# Side-chain replacements in a minibinder against Staphylococcus epidermidis UreE

The starting design was a 92-residue minibinder that sat with helices 3 and 4 against UreE, a urease accessory protein from Staphylococcus epidermidis. All structures here were modelled, and the effects on binding were computed from them rather than measured.

Target sequence: MIIEEIQGNIANLSQDEKQKHVEKVYLENSDLVKRIQRVKTDHGNEIGIRLKQPIDLQYGDILYQDDTNMIIVDVNSEDLLVIKPRNLKEMGDIAHQLGNRHLPAQFTETEMLIQYDYLVEDLLKELGIPYSHEDRKVNQAFRHIGHSHD

Starting binder: SEPVRFARLLAEYVDRLVKSKDPGEQREYAQNALKYLQRLLAAGVEDPSLKNRLERLARKFSAAGSLEAFVRIAKNSLHFAKKAYSKYRAAQ

A model of the two together, with the target as the first chain:
């Protein structure tokens, strides 16, 4: 089986549309950017992905569906530093300092997420900026600034 | 059990590697860390999430182009290595 396009995302499905048997492909964060790859499902089925569009895969993407089954993308947990600045100035300061290190980052409304790095943890302790070291699923790929789809 | 022993030795050698400042010791500890990681994987890892993370670490160590790169990977992986051992210990 060769998957050439994403059929949608489970986040956009109604409850009735989710009443199918679900087969999962667990991807590493670094695999989310791969448009061409061979993967195995959690049922042991091997499938090929060869996306025609220059897009990243993300959590919940539907690779295949029929009347009774669907195959979706899931992700493995990442070891993260979850940085919890107390205000916008503190977020701006830490984001600027970490940008100089060229580390990929993601943001929620209140948090800055990076993949765990012991030097960044040391910096956060030195600066007194609140953070936690967490295992968390990350729905989208970490990408370096200035890099986009091939 | 063998998996618990391999997980313990992985954590121990990663910890020794992180603490060592002698390149000769670092080379020895790096070799042993990778050895016990590979043995742990070969023994079979029942938890799929733990298996995937252990395989990720093995790929990072194997791709390290220098002792310095291996040490950086070890420093970033010490917490995980200890947590993996704790999971194996709790399961026995």
């Amino acid at each position: 089986m060769i998957i050439e396009e994403i059929q949608g995302n489970i986040a956009n499905l109604s409850q009735d549309e989710k009443q199918k048997h679900v087969e999962k492909v667990y991807l590493e964060n670094s695999d989310l950017v791969k448009r061409i790859q061979r993967v195995k499902t959690d049922h042991g089925n091997e499938i090929g992905i060869r996306l025609k569009q220059p897009i990243d895969l993300q959590y919940g993407d539907i690779l295949y569906q029929d009347d009774t089954n669907m195959i979706i993308v899931d992700v493995n947990s990442e070891d993260l530093l979850v940085i919890k600045p107390r205000n916008l100035k503190e977020m701006g300061d830490i984001a600027h300092q970490l940008g100089n290190r060229h580390l990929p980052a993601q943001f929620t409304e209140t948090e800055m997420l990076i993949q765990y790095d012991y030097l960044v943890e040391d910096l956060l302790k030195e600066l007194g900026i609140p953070y936690s070291h967490e295992d968390r699923k990350v729905n989208q790929a970490f990408r370096h600034i200035g890099h986009s789809h091939d | 059990s063998e998996p618990v022993r391999f997980a313990r030795l992985l954590a121990e050698y990663v910890d020794r590697l992180v603490k060592s400042k002698d390149p000769g010791e670092q080379r020895e500890y790096a070799q042993n860390a990778l050895k016990y990681l590979q043995r742990l994987l070969a023994a079979g890892v029942e938890d799929p999430s733990l298996k995937n993370r252990l395989e990720r670490l093995a790929r990072k160590f194997s791709a390290a182009g220098s002792l310095e790169a291996f040490v950086r990977i070890a420093k970033n992986s010490l917490h995980f290595a200890k947590k993996a051992y704790s999971k194996y210990r709790a399961a026995q």

On binder helix 3, Arg53 formed a salt bridge with target Asp135, and Arg56 paired with target Glu28 and Glu78. On helix 4, Lys75 lay against target Tyr118, Asn76 hydrogen-bonded to that tyrosine's backbone, His79 rested on target His133, and Lys83 paired with target Asp135.

Each variant was made from, and compared with, the best binder so far, called the incumbent.

## Helix 2 and the target-facing helices

Gln31Arg was predicted to be neutral, so the starting design stayed. Neither side chain made lasting contact with UreE from this helix 2 position, which probably left the added charge without a partner.

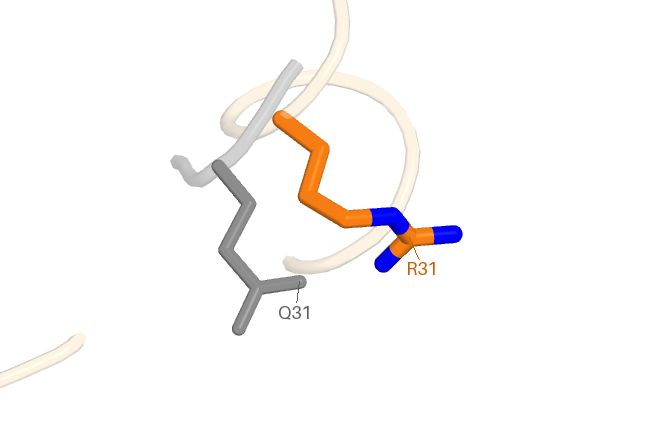
Gln31Arg, with no target residue near enough to draw; close-ups show the old side chain in gray, the new one in orange and target residues in blue. Dashes in these pictures mark polar contacts in a single prediction; the text counts only contacts that most of the models share.

Asn76Arg was predicted to impair binding severely. The binder's asparagine had hydrogen-bonded to the backbone of target Tyr118, and with arginine the model could not place the binder reliably. A backbone partner has little freedom to move, so a much longer side chain may not fit.

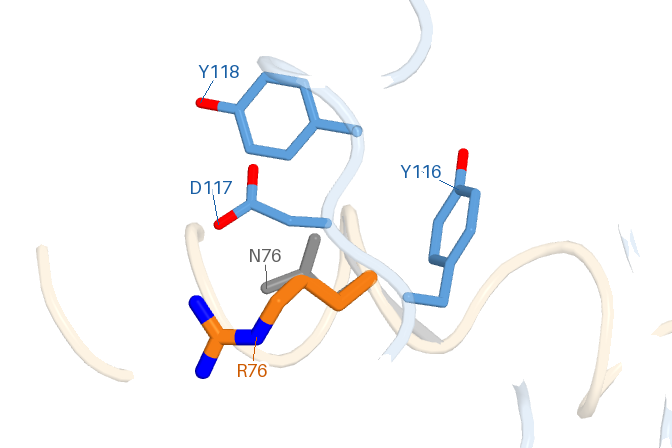
Asn76Arg laid onto the incumbent's pose, beside target Tyr116, Asp117 and Tyr118.

With Arg59Val, predicted binding was essentially unchanged, and the replacement was not kept. Neither arginine nor valine engaged the target consistently from this spot on helix 3.

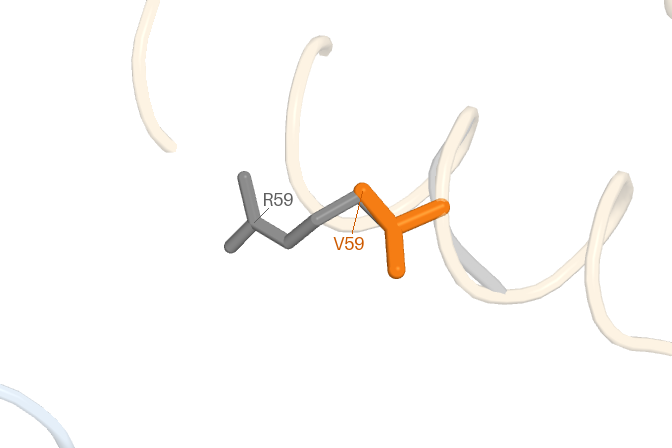
Arg59Val, with the old binder laid onto the new pose and no target residue close enough to draw.

The Asn52Gln + Lys75Ala variant was far less likely to bind, by the model. Binder Asn52 had only grazed target Glu28 and Asn76, while Lys75 had leaned on target Tyr118. The variant had no dependable placement. Alanine lacks the long carbon chain that lysine can lay against a ring, but either replacement could have been responsible.

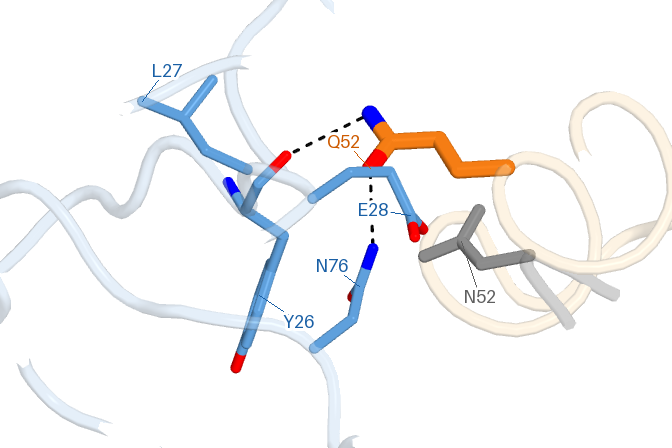
Asn52Gln near target Tyr26, Leu27, Glu28 and Asn76.

Arg56Gln + Lys83His was predicted to be strongly deleterious. It removed the binder's salt-bridge partners for target Glu28, Glu78 and, at position 83, Asp135, and no convincing complex emerged. Losing positive charge against an acidic surface is a plausible cause, though the replacements were not tested separately.

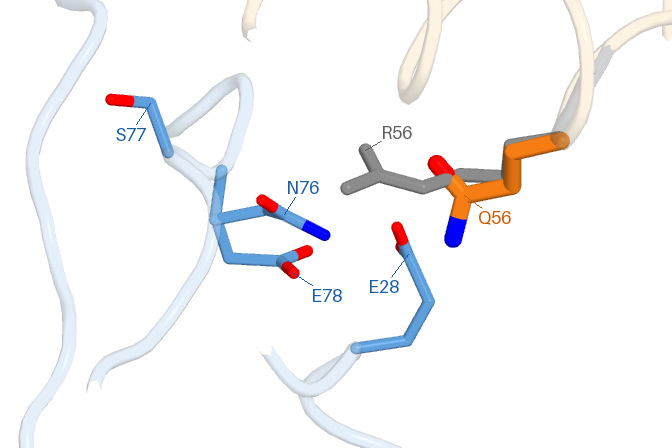
Arg56Gln laid onto the incumbent's pose, with target Glu28, Asn76, Ser77 and Glu78.

## Helix 4 around target Tyr118

Arg72Glu + Lys75Ile was predicted to bind far worse. Binder Arg72 had brushed target Tyr118 and Lys75 had rested against it, whereas the variant's position was uncertain. Glutamate might have been repelled by target Asp117, or branched isoleucine might have suited the ring poorly.

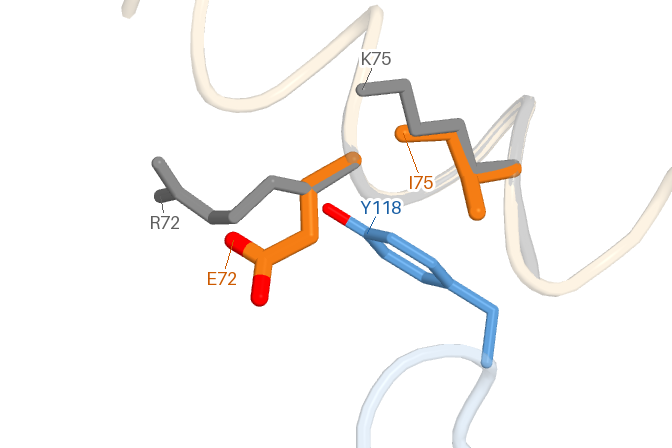
Arg72Glu + Lys75Ile laid onto the incumbent's pose, next to target Tyr118.

Arg72Tyr was predicted to improve binding, and this variant became the incumbent. Where arginine had scarcely reached target Tyr118, the tyrosine packed against it and hydrogen-bonded to target Asp117. A ring tipped with a hydroxyl seemed well matched to these aromatic and acidic neighbours.

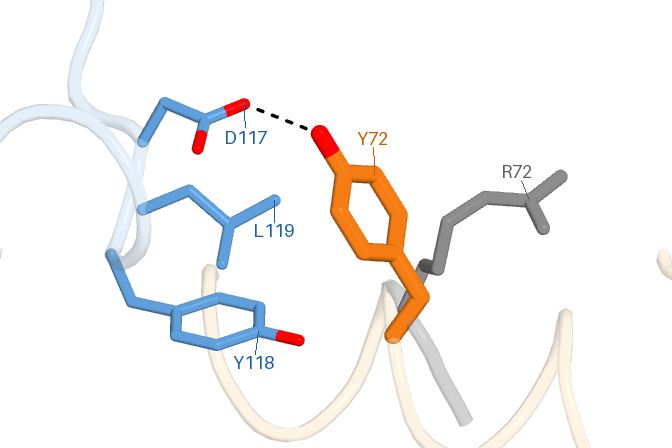
Arg72Tyr with target Asp117, Tyr118 and Leu119.

Asn76Met + Lys83Arg made binding much less likely, by the model, and no trustworthy pose was found. Arginine preserved the charge at binder position 83, whereas methionine could not reproduce the amide's hydrogen bond to the target Tyr118 backbone. That made Asn76Met the likelier cause, without proving it.

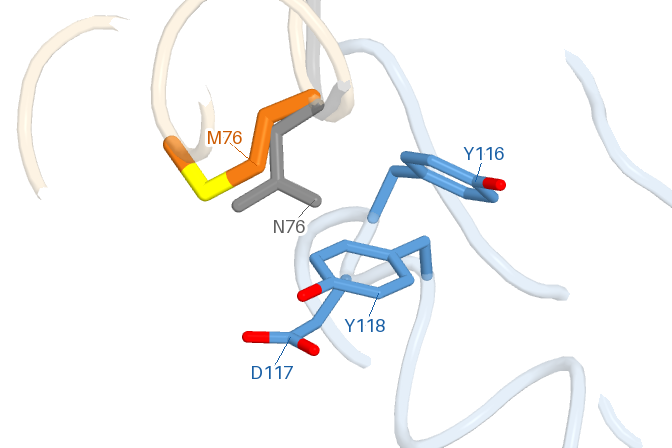
Asn76Met laid onto the incumbent's pose, near target Tyr116, Asp117 and Tyr118.

For Asn76Phe alone, the prediction was a large impairment. The ring offered no equivalent of the hydrogen bond to the target Tyr118 backbone, and the binder's placement became unreliable. Together with the arginine and methionine variants, this suggested a need for a compact, polar side chain.

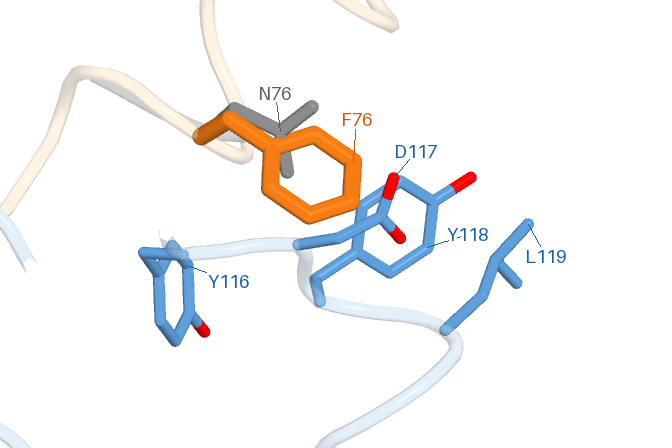
Asn76Phe laid onto the incumbent's pose, among target Tyr116, Asp117, Tyr118 and Leu119.

## Helix 3 and the target's Asn76–Ser77 loop

Asn52Tyr was predicted to be neutral and was not carried forward. The binder's asparagine had lain against target Asn76, while tyrosine lay against target Glu28, apparently a roughly even exchange.

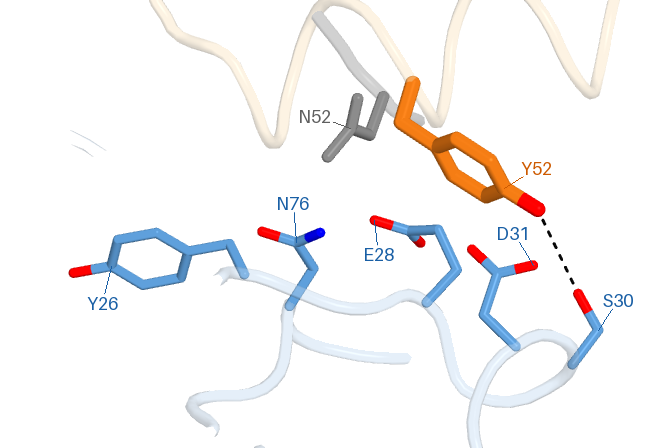
Asn52Tyr with target Tyr26, Glu28, Ser30, Asp31 and Asn76.

Ser49Asn was predicted to be strongly beneficial and joined Tyr72 in the incumbent. Serine had only skimmed target Asn76 and Ser77, but asparagine hydrogen-bonded to both the backbone and side chain of Ser77. Binder Arg53 also gained a hydrogen bond and packing with that serine. The longer amide probably spanned a gap that the hydroxyl could not.

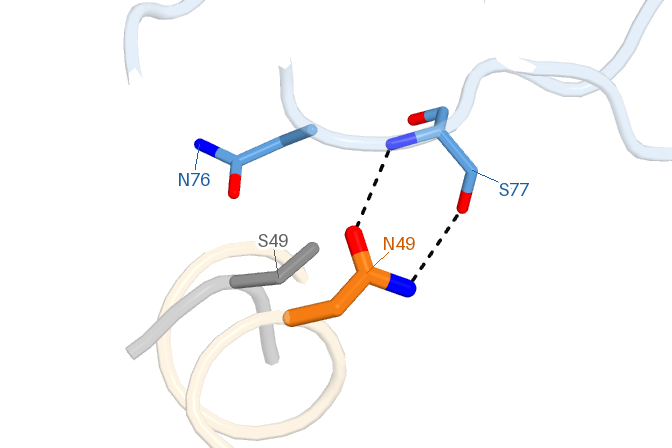
Ser49Asn beside target Asn76 and Ser77.

## The aromatic patches at target Tyr118 and Tyr26

The Tyr72Trp variant was predicted to bind far worse, so tyrosine stayed. Tryptophan pressed against target Asp117, Tyr118 and Leu119 but lacked the hydrogen bond to Asp117. A salt bridge that the incumbent had between binder Arg53 and target Asp79 also disappeared. Extra ring surface apparently could not make up for a well-placed hydroxyl.

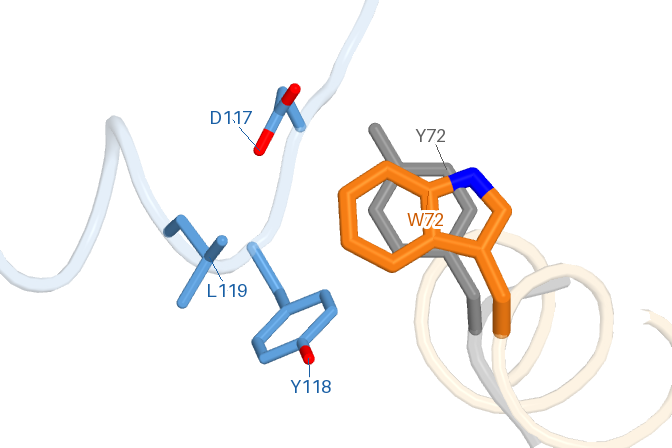
Tyr72Trp with target Asp117, Tyr118 and Leu119.

Pro48Met + Ile73Val was predicted to improve binding, and both replacements entered the incumbent. Proline had made no persistent target contact, whereas methionine settled against target Tyr26 and Asp42. Binder position 73 had no lasting contact with either side chain. The flexible methionine's new packing was the visible explanation, but no variant isolated it.

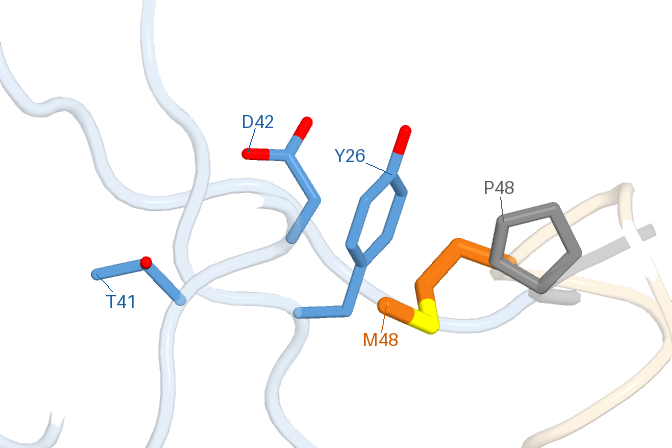
Pro48Met near target Tyr26, Thr41 and Asp42.

## The target's strands and the adjoining loop

Arg53His + His79Asn was predicted to be deleterious and was dropped. Binder His53 hydrogen-bonded to target Ser77 and Asp135 but lacked arginine's salt bridges to Asp79 and Asp135, while binder Asn79 still rested on target His133. Binder Asn49 gained a hydrogen bond to target Asp135 and lost the one to the Ser77 backbone, and binder Met48 left target Tyr26 and Asp42. The shorter, mostly uncharged His53 may have shifted helix 3, although His79Asn could have contributed.

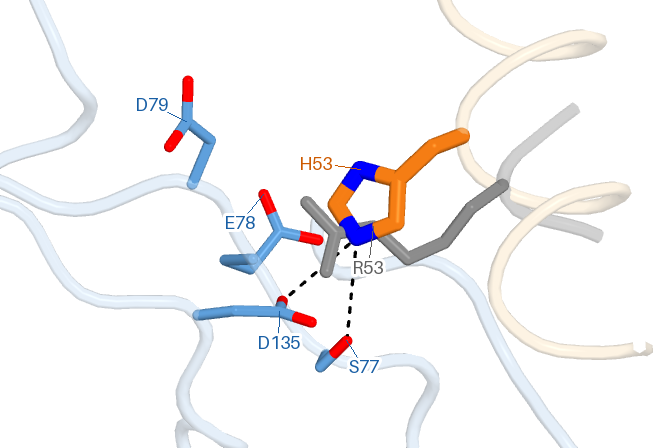
Arg53His with target Ser77, Glu78, Asp79 and Asp135.

Asn52Leu was predicted to impair binding greatly, so asparagine remained. In this incumbent, binder Asn52 both touched and hydrogen-bonded to target Asn76. Leucine lay against target Tyr26 and Asn76 without that bond, and binder Arg53 lost its hydrogen bond to target Ser77. Tyrosine had been tolerated before Asn52 made its bond, so the position may have grown more demanding as the polar network formed.

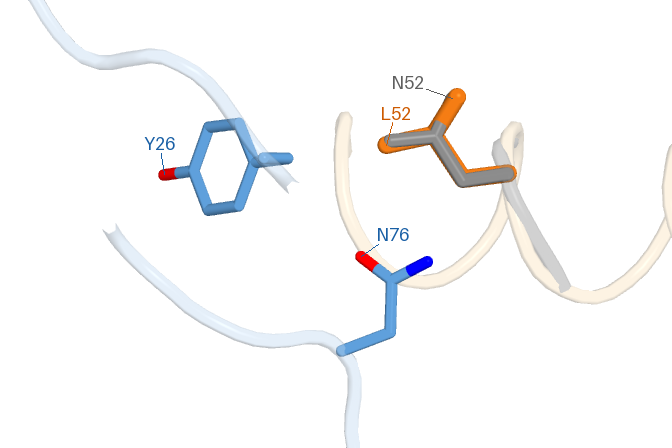
Asn52Leu beside target Tyr26 and Asn76.

His79Tyr left predicted binding about the same, and the incumbent stood. Tyrosine kept the packing against target His133 and added a hydrogen bond to its backbone. The contacts did not explain why this brought no gain.

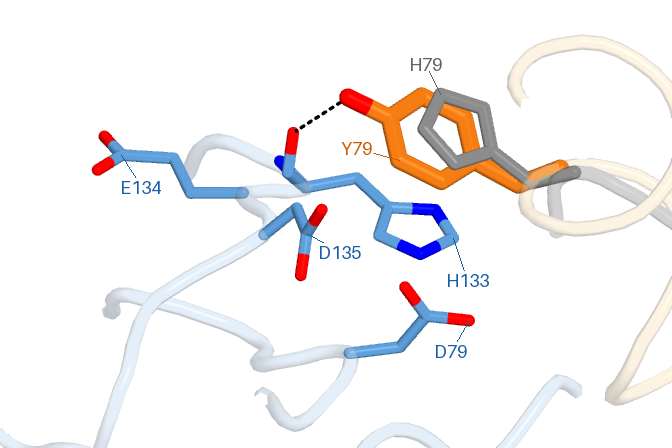
His79Tyr with target Asp79, His133, Glu134 and Asp135.

## The whole interface

The best design carried Pro48Met + Ser49Asn + Arg72Tyr + Ile73Val. It was predicted to bind far better than the start, and its interface was modelled with confidence.

Final binder: SEPVRFARLLAEYVDRLVKSKDPGEQREYAQNALKYLQRLLAAGVEDMNLKNRLERLARKFSAAGSLEAFVYVAKNSLHFAKKAYSKYRAAQ

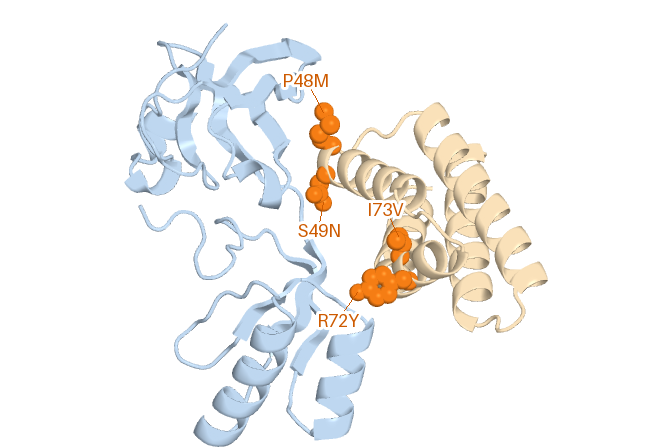
The final complex, with the target in pale blue, the binder in pale orange and side chains that differ from the start as orange spheres.

On binder helix 3, the predictions favored asparagines at 49 and 52 to hydrogen-bond with target Ser77 and Asn76. They also favored keeping long, positive side chains, with Arg53 facing target Asp79 and Asp135 and Arg56 facing target Glu28 and Glu78, and adding Met48 against target Tyr26. The evidence for those last three positions came only from paired replacements.

On binder helix 4, the predictions favored a hydroxyl-bearing ring at 72 for target Asp117 and Tyr118, and a small amide at 76 for the Tyr118 backbone. Lysine at 75 was probably worth keeping against that ring, while histidine or tyrosine served at 79 against target His133. The role of binder Lys83 stayed unclear, since it was never replaced alone and its salt bridge was absent from the final interface.

The predictions argued against bulky side chains at binder position 76, tryptophan at 72, leucine at 52 and, less directly, removing positive charge opposite the target's acidic residues. At this site they generally preferred well-fitted polar contacts to added hydrophobic bulk.